# A nanobody against a DUF721 domain-containing protein

The target was a DUF721 domain-containing protein from Bacteroidota: MEKKKPTKMDKGMIISAIRLGFGEDVYKQYVEKEIAYSILPEILGPMVCRYIAEVKNRDGKLTIKITSGALKSNLIMQKNVLIIKINEKIGSKFVRDIVFL

The starting nanobody, numbered sequentially along its chain, was: QVQLQESGGGLVQAGGSLRVSCAASGRTFGINTMAWFRQAPGKEREFLAAMNRDRSTQYGDSVRGRFTISRDYAKNSVDLQLDGLRPEDTAVYYCAASYPLIILVGAEFYDYWGQGTQVTVSS

Co-folded model of the target and the binder:
């Protein structure tokens, strides 16, 4: 059986290449931006992401500022699910915890 | 354009069971969560159950253990088995669908809605 031919690198492959090629500081900055501008929109969709004002990462602890109380309550209740889905997209256990503001 | 069509509503005696079904048609790409809500007269829409594309589920507290959600991926449909029905379960039951890959509890997070099917539970 012929293996499926990839048409482009996935996020995990790109992230790994950046870490190996550019080191930890560039890698962490890249992953933070990927979470904010690509990964969260893929998980939540662009409409829901309008309620996300800020995403910051400090050593795997994300701070996410949310402008909707209803969305904030939903995400607090499903914090572990969100962590798992973010890390699946990254390809590693990069995010350890999330604080919602 | 996504169209949702509920079926299976009707009149049932207290203690009885009913199965409501929701078929999705149209451009269903991008739908990742299908859910059931209900609305009784004079009340807000109440979240009952949802299933995400990854097979995770969530139930509202009032129906946990009595209602069971299932999804037929080949038919693009979602069913809700209503067991142990009580008169307070009388409502219009709505199918809803949304984009997020996680289950959000709140009518405001669902983009597509069916017309509803009436479930009436007599004493």

Every structure and outcome here came from computer prediction, and none was measured in a laboratory.

## Ile102Thr and Phe109Tyr

We began with Ile102Thr and Phe109Tyr, which were predicted to bind far worse than the starting design, our first reference. In the nanobody's CDR3 loop, Ile102 had rested against target Leu44 and Lys85, and Phe109 against target Ala70 and Leu71. The mutant could not be placed reliably. Both mutations brought a hydroxyl to largely nonpolar contacts, so either could have been responsible.

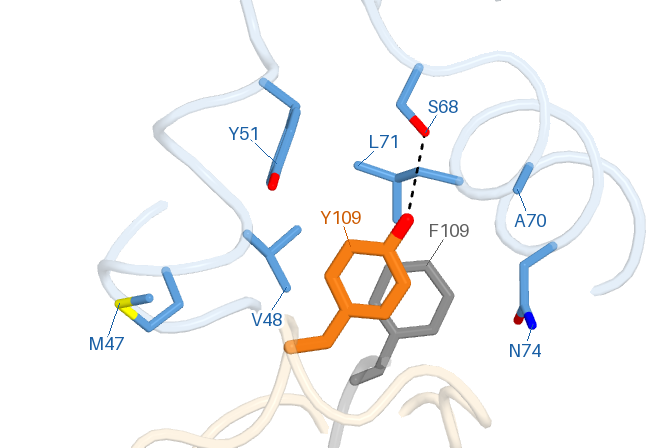
Phe109Tyr, with the old side chain in gray, the new one in orange, and target residues including Ala70 and Leu71 in blue. Each close-up shows one of several predicted models, with close polar atoms joined by dashes; some don't hold up in repeat predictions, and the text doesn't count them.

## Pro100Leu and Gly106Ser

Pro100Leu with Gly106Ser was expected to hurt badly. Leu100 still touched target Leu44, and new hydrogen bonds joined Ser106 to target Asn74 and framework Gln58 to target Gln78. But Ile103 lost its backbone hydrogen bond to that glutamine, and Leu104 left target Val48 and Leu71. The additions apparently could not repay those losses.

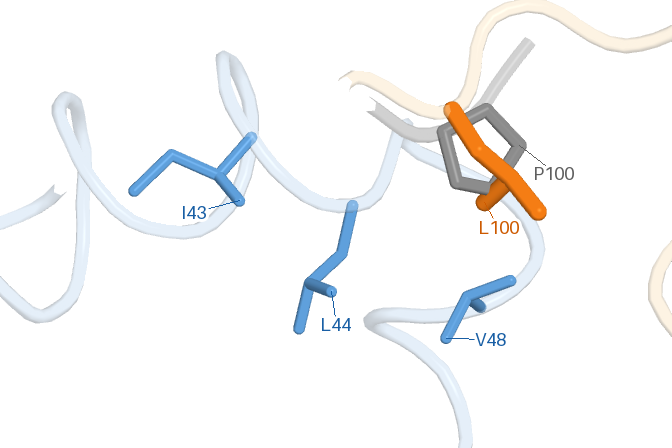
Pro100Leu beside target Ile43, Leu44 and Val48.

## Val105Pro

Val105Pro made binding much less likely, by the model. The backbone of Val105 had hydrogen-bonded to target Asn74, whereas the mutant found no convincing position. Proline lacks an amide hydrogen and restricts the backbone, and either property could have disrupted that bond.

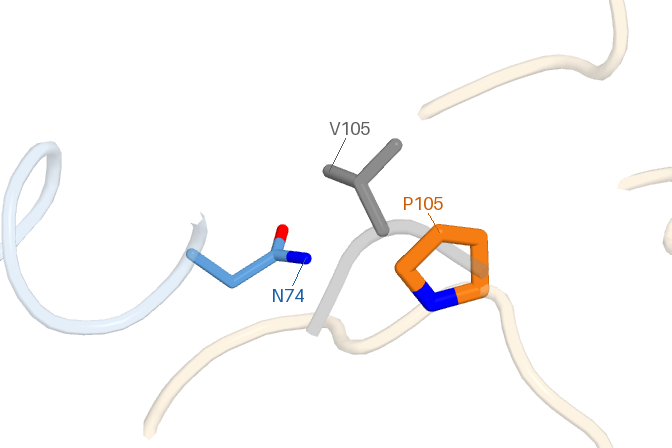
Val105Pro near target Asn74.

## Leu101Val

The Leu101Val mutant was predicted to bind more weakly. Valine kept both the packing and the backbone-to-backbone hydrogen bond with target Ile43, and it also touched target Lys85. No contact was lost, so we could only suspect that a short side chain, branched near the backbone, fitted less well.

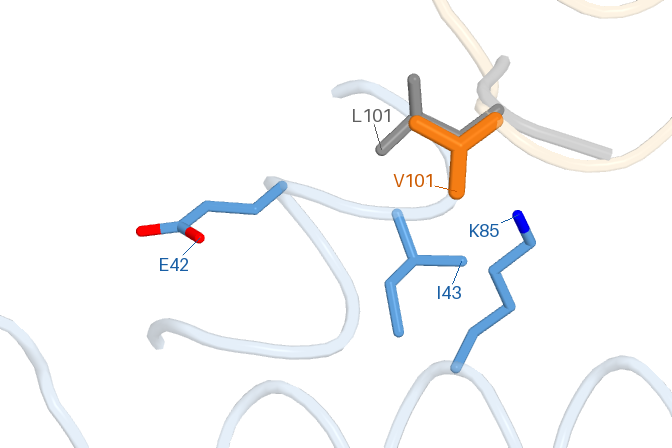
Leu101Val with target Glu42, Ile43 and Lys85.

## Asp54Glu and Phe109Tyr

Combining Asp54Glu with Phe109Tyr was expected to hurt severely. Asp54, in CDR2, had formed a salt bridge with target Lys85, and although glutamate kept the charge, no dependable complex emerged. Tyr109 had now appeared in two poor mutants, which made it suspect, but it was never tested alone.

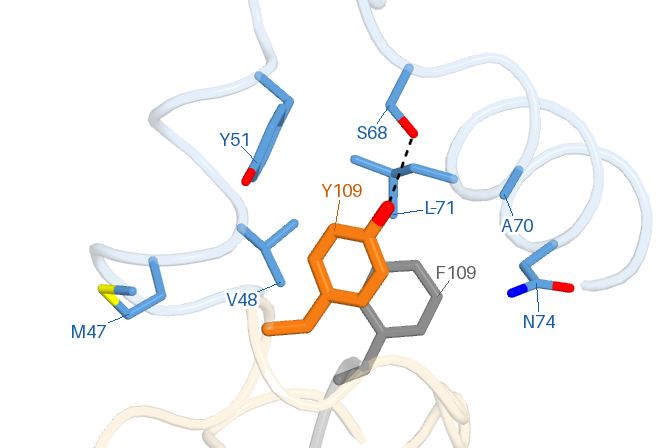
Phe109Tyr among target Val48, Tyr51, Ala70 and Leu71.

## Leu104Ile

With Leu104Ile, the nanobody was predicted to bind far worse. Isoleucine met the same target residues as leucine, Val48, Leu71 and Asn74, and Phe109 even gained contact with target Tyr51. The contacts did not explain the drop.

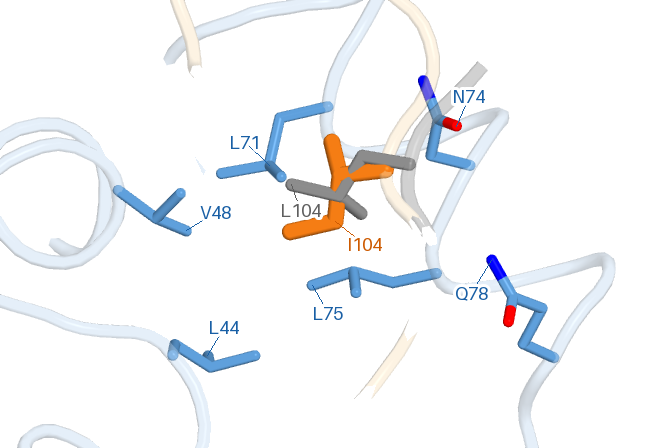
Leu104Ile facing target Val48, Leu71 and Asn74.

## Pro100Ser and Leu101Lys

Pro100Ser with Leu101Lys was predicted to bind better, and this mutant became the reference. Ser100 stayed against target Leu44, while Phe109 gained contact with target Val48. Lys101 kept its hold on target Ile43, touched target Lys85 and formed a salt bridge with target Glu42, though it lay near the like charge of target Lys89. Either the new charge or the freer backbone without proline could have helped.

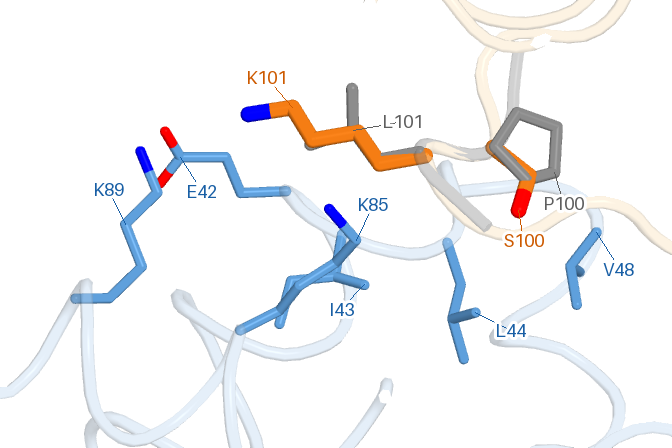
Pro100Ser and Leu101Lys with target Glu42, Ile43, Leu44 and Lys89.

## Ser100Phe and Ile103Ser

By the model, Ser100Phe with Ile103Ser was much less likely to bind. Ser100 had lain against target Leu44, and the backbone of Ile103 had bonded to target Gln78, but the mutant had no trustworthy placement. The ring may have crowded the site, or serine may have loosened the loop.

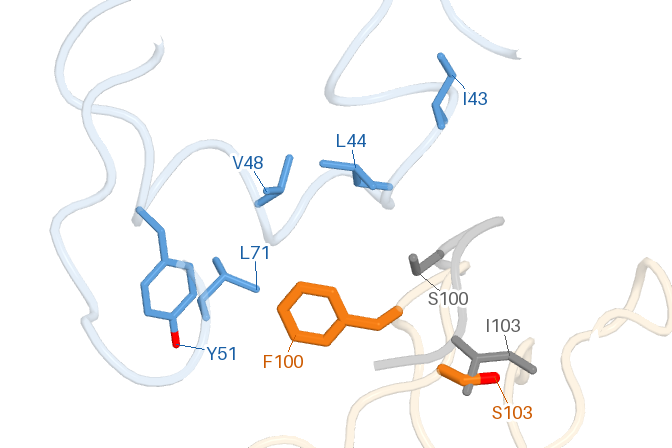
Ser100Phe and Ile103Ser near target Ile43, Leu44 and Leu71.

## Ser100Ala and Ile102His

Predicted binding was far weaker with Ser100Ala and Ile102His. Ile102 had been nestled among target Ile43, Leu44, Gln78, Leu82 and Lys85, and the model could no longer settle on a complex. A polar ring in that largely greasy site seemed the likelier cause, although alanine was not cleared.

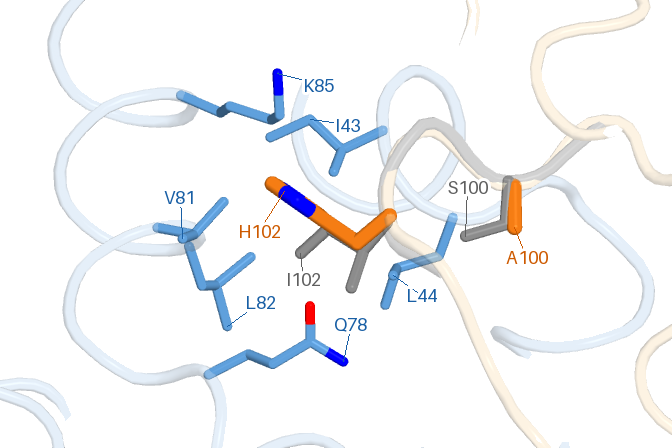
Ser100Ala and Ile102His, laid onto the earlier design's pose, with target Leu44, Leu82 and Lys85.

## Lys101Leu

Lys101Leu left predicted binding about the same, so we kept lysine. Leucine retained the contacts with target Ile43 and Lys85, shedding both the salt bridge to target Glu42 and the nearness to target Lys89. The attraction and repulsion may have cancelled. This also pointed to Pro100Ser as the main source of the earlier gain.

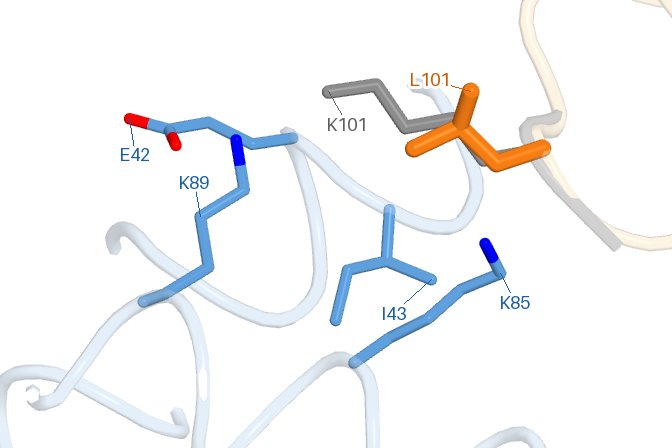
Lys101Leu with target Glu42, Ile43, Lys85 and Lys89.

## Ile102Leu and Tyr110Phe

Ile102Leu with Tyr110Phe was expected to help, and we carried both forward. Leu102 kept target Leu44, Leu82 and Lys85, and traded target Ile43 and Gln78 for Val81. Nanobody position 110 only grazed target Met47, before and after. A better nonpolar fit at 102 was plausible, but neither mutation was isolated.

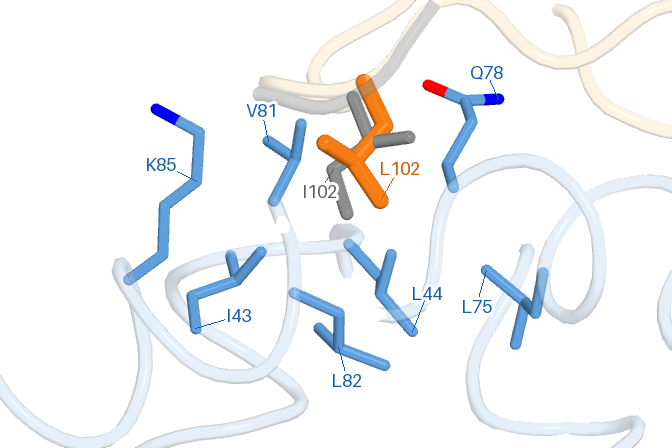
Ile102Leu among target Leu44, Val81, Leu82 and Lys85.

## Leu104Val and Phe109Trp

The mutant carrying Leu104Val and Phe109Trp was predicted to bind much more weakly. Val104 kept target Asn74 but no longer reached Val48 or Leu71. Trp109 kept target Tyr51 and Leu71 but lost Val48 and Ala70. Ser100 gained a hydrogen bond to the backbone of target Leu44, which apparently could not offset the thinner hydrophobic packing.

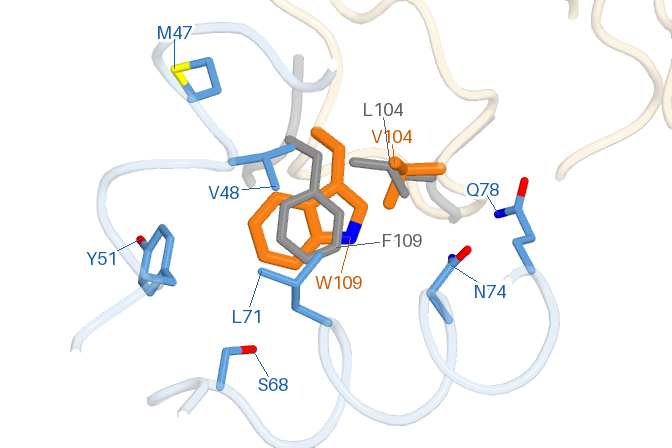
Leu104Val and Phe109Trp with target Val48, Tyr51, Leu71 and Asn74.

## Leu104Ile

On the current reference, Leu104Ile was predicted to bind more tightly, and we adopted it. Its target partners remained Val48, Leu71 and Asn74, while nanobody Glu108 gained contact with target Tyr51. This same mutation had been expected to hurt the starting design badly. The intervening changes at 100, 101, 102 and 110 had presumably altered how the loop accommodated it.

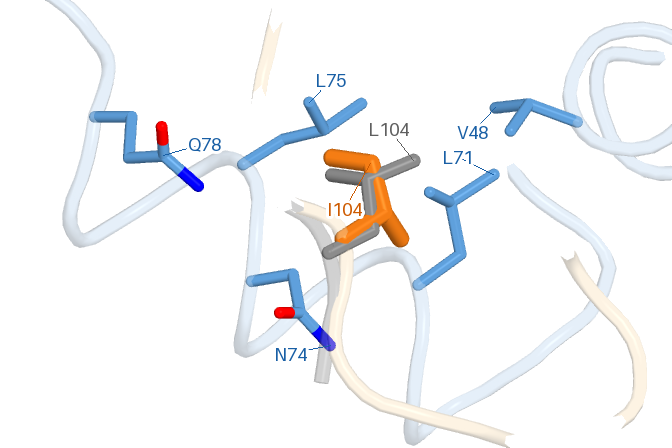
Leu104Ile beside target Val48, Leu71, Asn74 and Leu75.

## Leu102Lys and Val105Tyr

Leu102Lys together with Val105Tyr was far less likely to bind, by the model. Leu102 had packed against target Leu44, Val81, Leu82 and Lys85, and the Val105 backbone had bonded to target Asn74. The mutant's placement was uncertain. A positive charge among nonpolar residues and beside a target lysine seemed unfavorable, though the bulky tyrosine could have contributed.

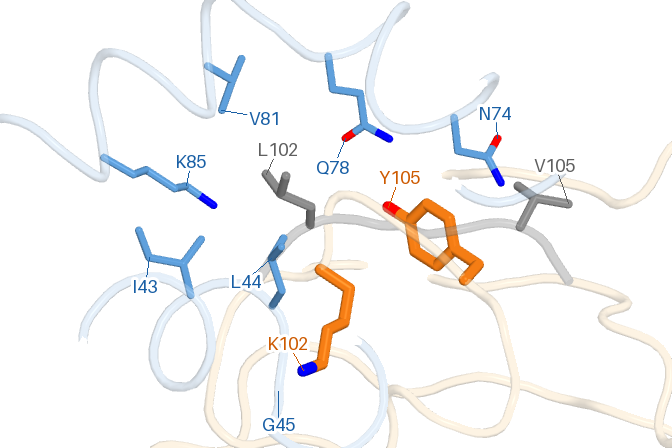
Leu102Lys and Val105Tyr with target Leu44, Asn74, Val81 and Lys85.

## Lys101Tyr and Val105Leu

Lys101Tyr with Val105Leu was predicted to bind worse. Tyr101 held on to target Ile43 and touched Lys85, but gave up the salt bridge to target Glu42. Leu105 preserved the backbone bond to target Asn74, and Asp54 regained its bridge to target Lys85. Since leucine at 101 had earlier managed without the Glu42 bridge, these contacts offered no clear explanation.

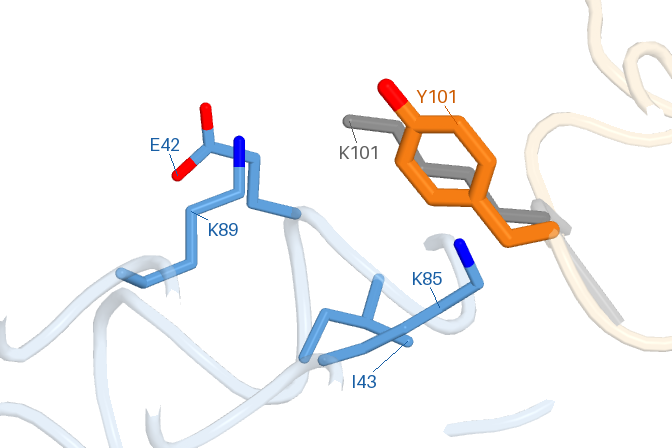
Lys101Tyr near target Glu42, Ile43 and Lys85.

## Ser100Val and Val105Glu

Ser100Val and Val105Glu were together expected to hurt greatly. The reference touched target Leu44 and Asn74 through these positions, but the mutant yielded no credible complex. Branching at 100 or a new charge at 105 might have disturbed the loop, and we could not separate the two.

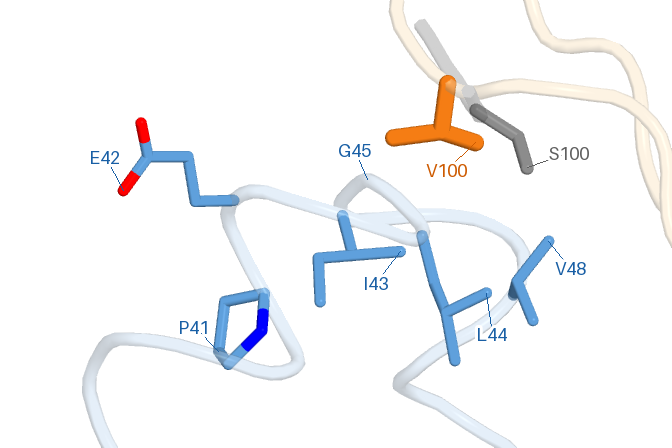
Ser100Val, laid onto the earlier design's pose, beside target Ile43, Leu44 and Gly45.

## Lys101Gly

For Lys101Gly, the model predicted weaker binding. The backbone hydrogen bond to target Ile43 survived, but the packing on that residue disappeared, along with the salt bridge to target Glu42. The backbone bond alone seemed insufficient, and glycine may also have made the loop more flexible.

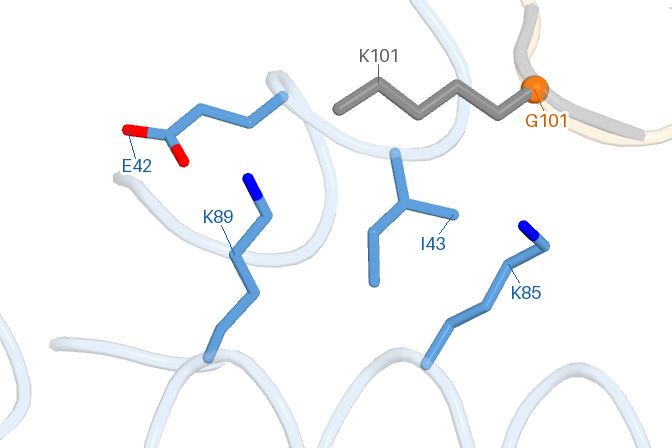
Lys101Gly with target Glu42, Ile43 and Lys89.

## Lys101Val and Glu108Tyr

The pairing of Lys101Val and Glu108Tyr was predicted to bind worse. Val101 kept target Ile43 and touched Lys85, but had no bridge to target Glu42. Tyr108 merely brushed target Met47 and Tyr51, where glutamate had packed against the latter, and Leu102 lost contact with target Lys85. The result echoed the earlier valine at 101, though either mutation could have mattered.

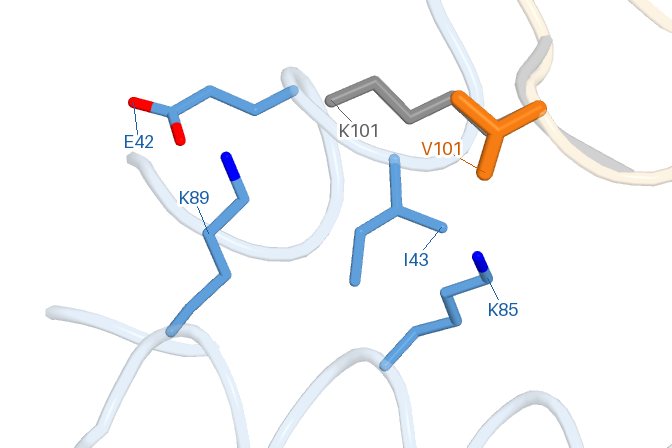
Lys101Val beside target Glu42, Ile43 and Lys85.

## What this target wanted from a binder

The best design carried Pro100Ser, Leu101Lys, Ile102Leu, Leu104Ile and Tyr110Phe. It had a confidently modelled interface and was predicted to bind far better than the start.

Its sequence was: QVQLQESGGGLVQAGGSLRVSCAASGRTFGINTMAWFRQAPGKEREFLAAMNRDRSTQYGDSVRGRFTISRDYAKNSVDLQLDGLRPEDTAVYYCAASYSKLIIVGAEFFDYWGQGTQVTVSS

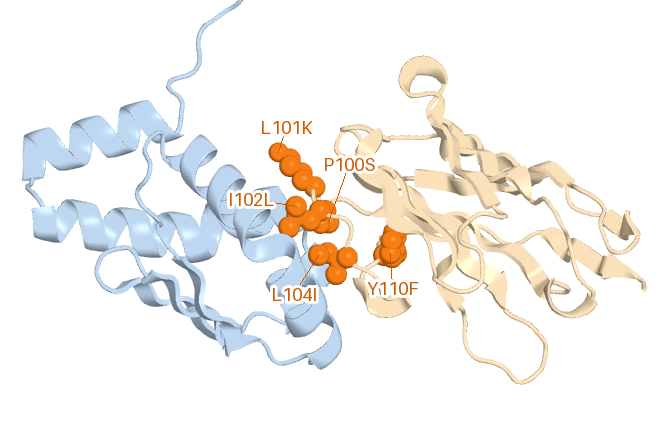
The final complex, with the target in pale blue, the binder in pale orange and the side chains that differ from the start as orange spheres.

The predictions favored a CDR3 laid across a largely nonpolar, helical surface. Nanobody positions 102, 104 and 109 supplied the main hydrophobic packing. The favored arrangement put leucine at 102 against target Leu44, Val81 and Leu82, and phenylalanine at 109 against target Val48, Tyr51, Ala70 and Leu71. Between them, position 104 covered target Val48 and Leu71, with leucine preferred in the starting loop and isoleucine in the revised one.

Backbone hydrogen bonds from nanobody positions 101, 103 and 105 held target Ile43, Gln78 and Asn74, respectively. The model favored serine at 100 and a fairly long, nonaromatic side chain at 101, where lysine and leucine did about equally well.

The predictions argued against proline at 105 and against glycine or valine at 101. Polar residues at 102, larger rings at 109 and bulkier residues at 100 also appeared only in poor mutants, though always alongside another mutation. Extra hydrogen bonds did not rescue predicted binding when the central hydrophobic packing was lost.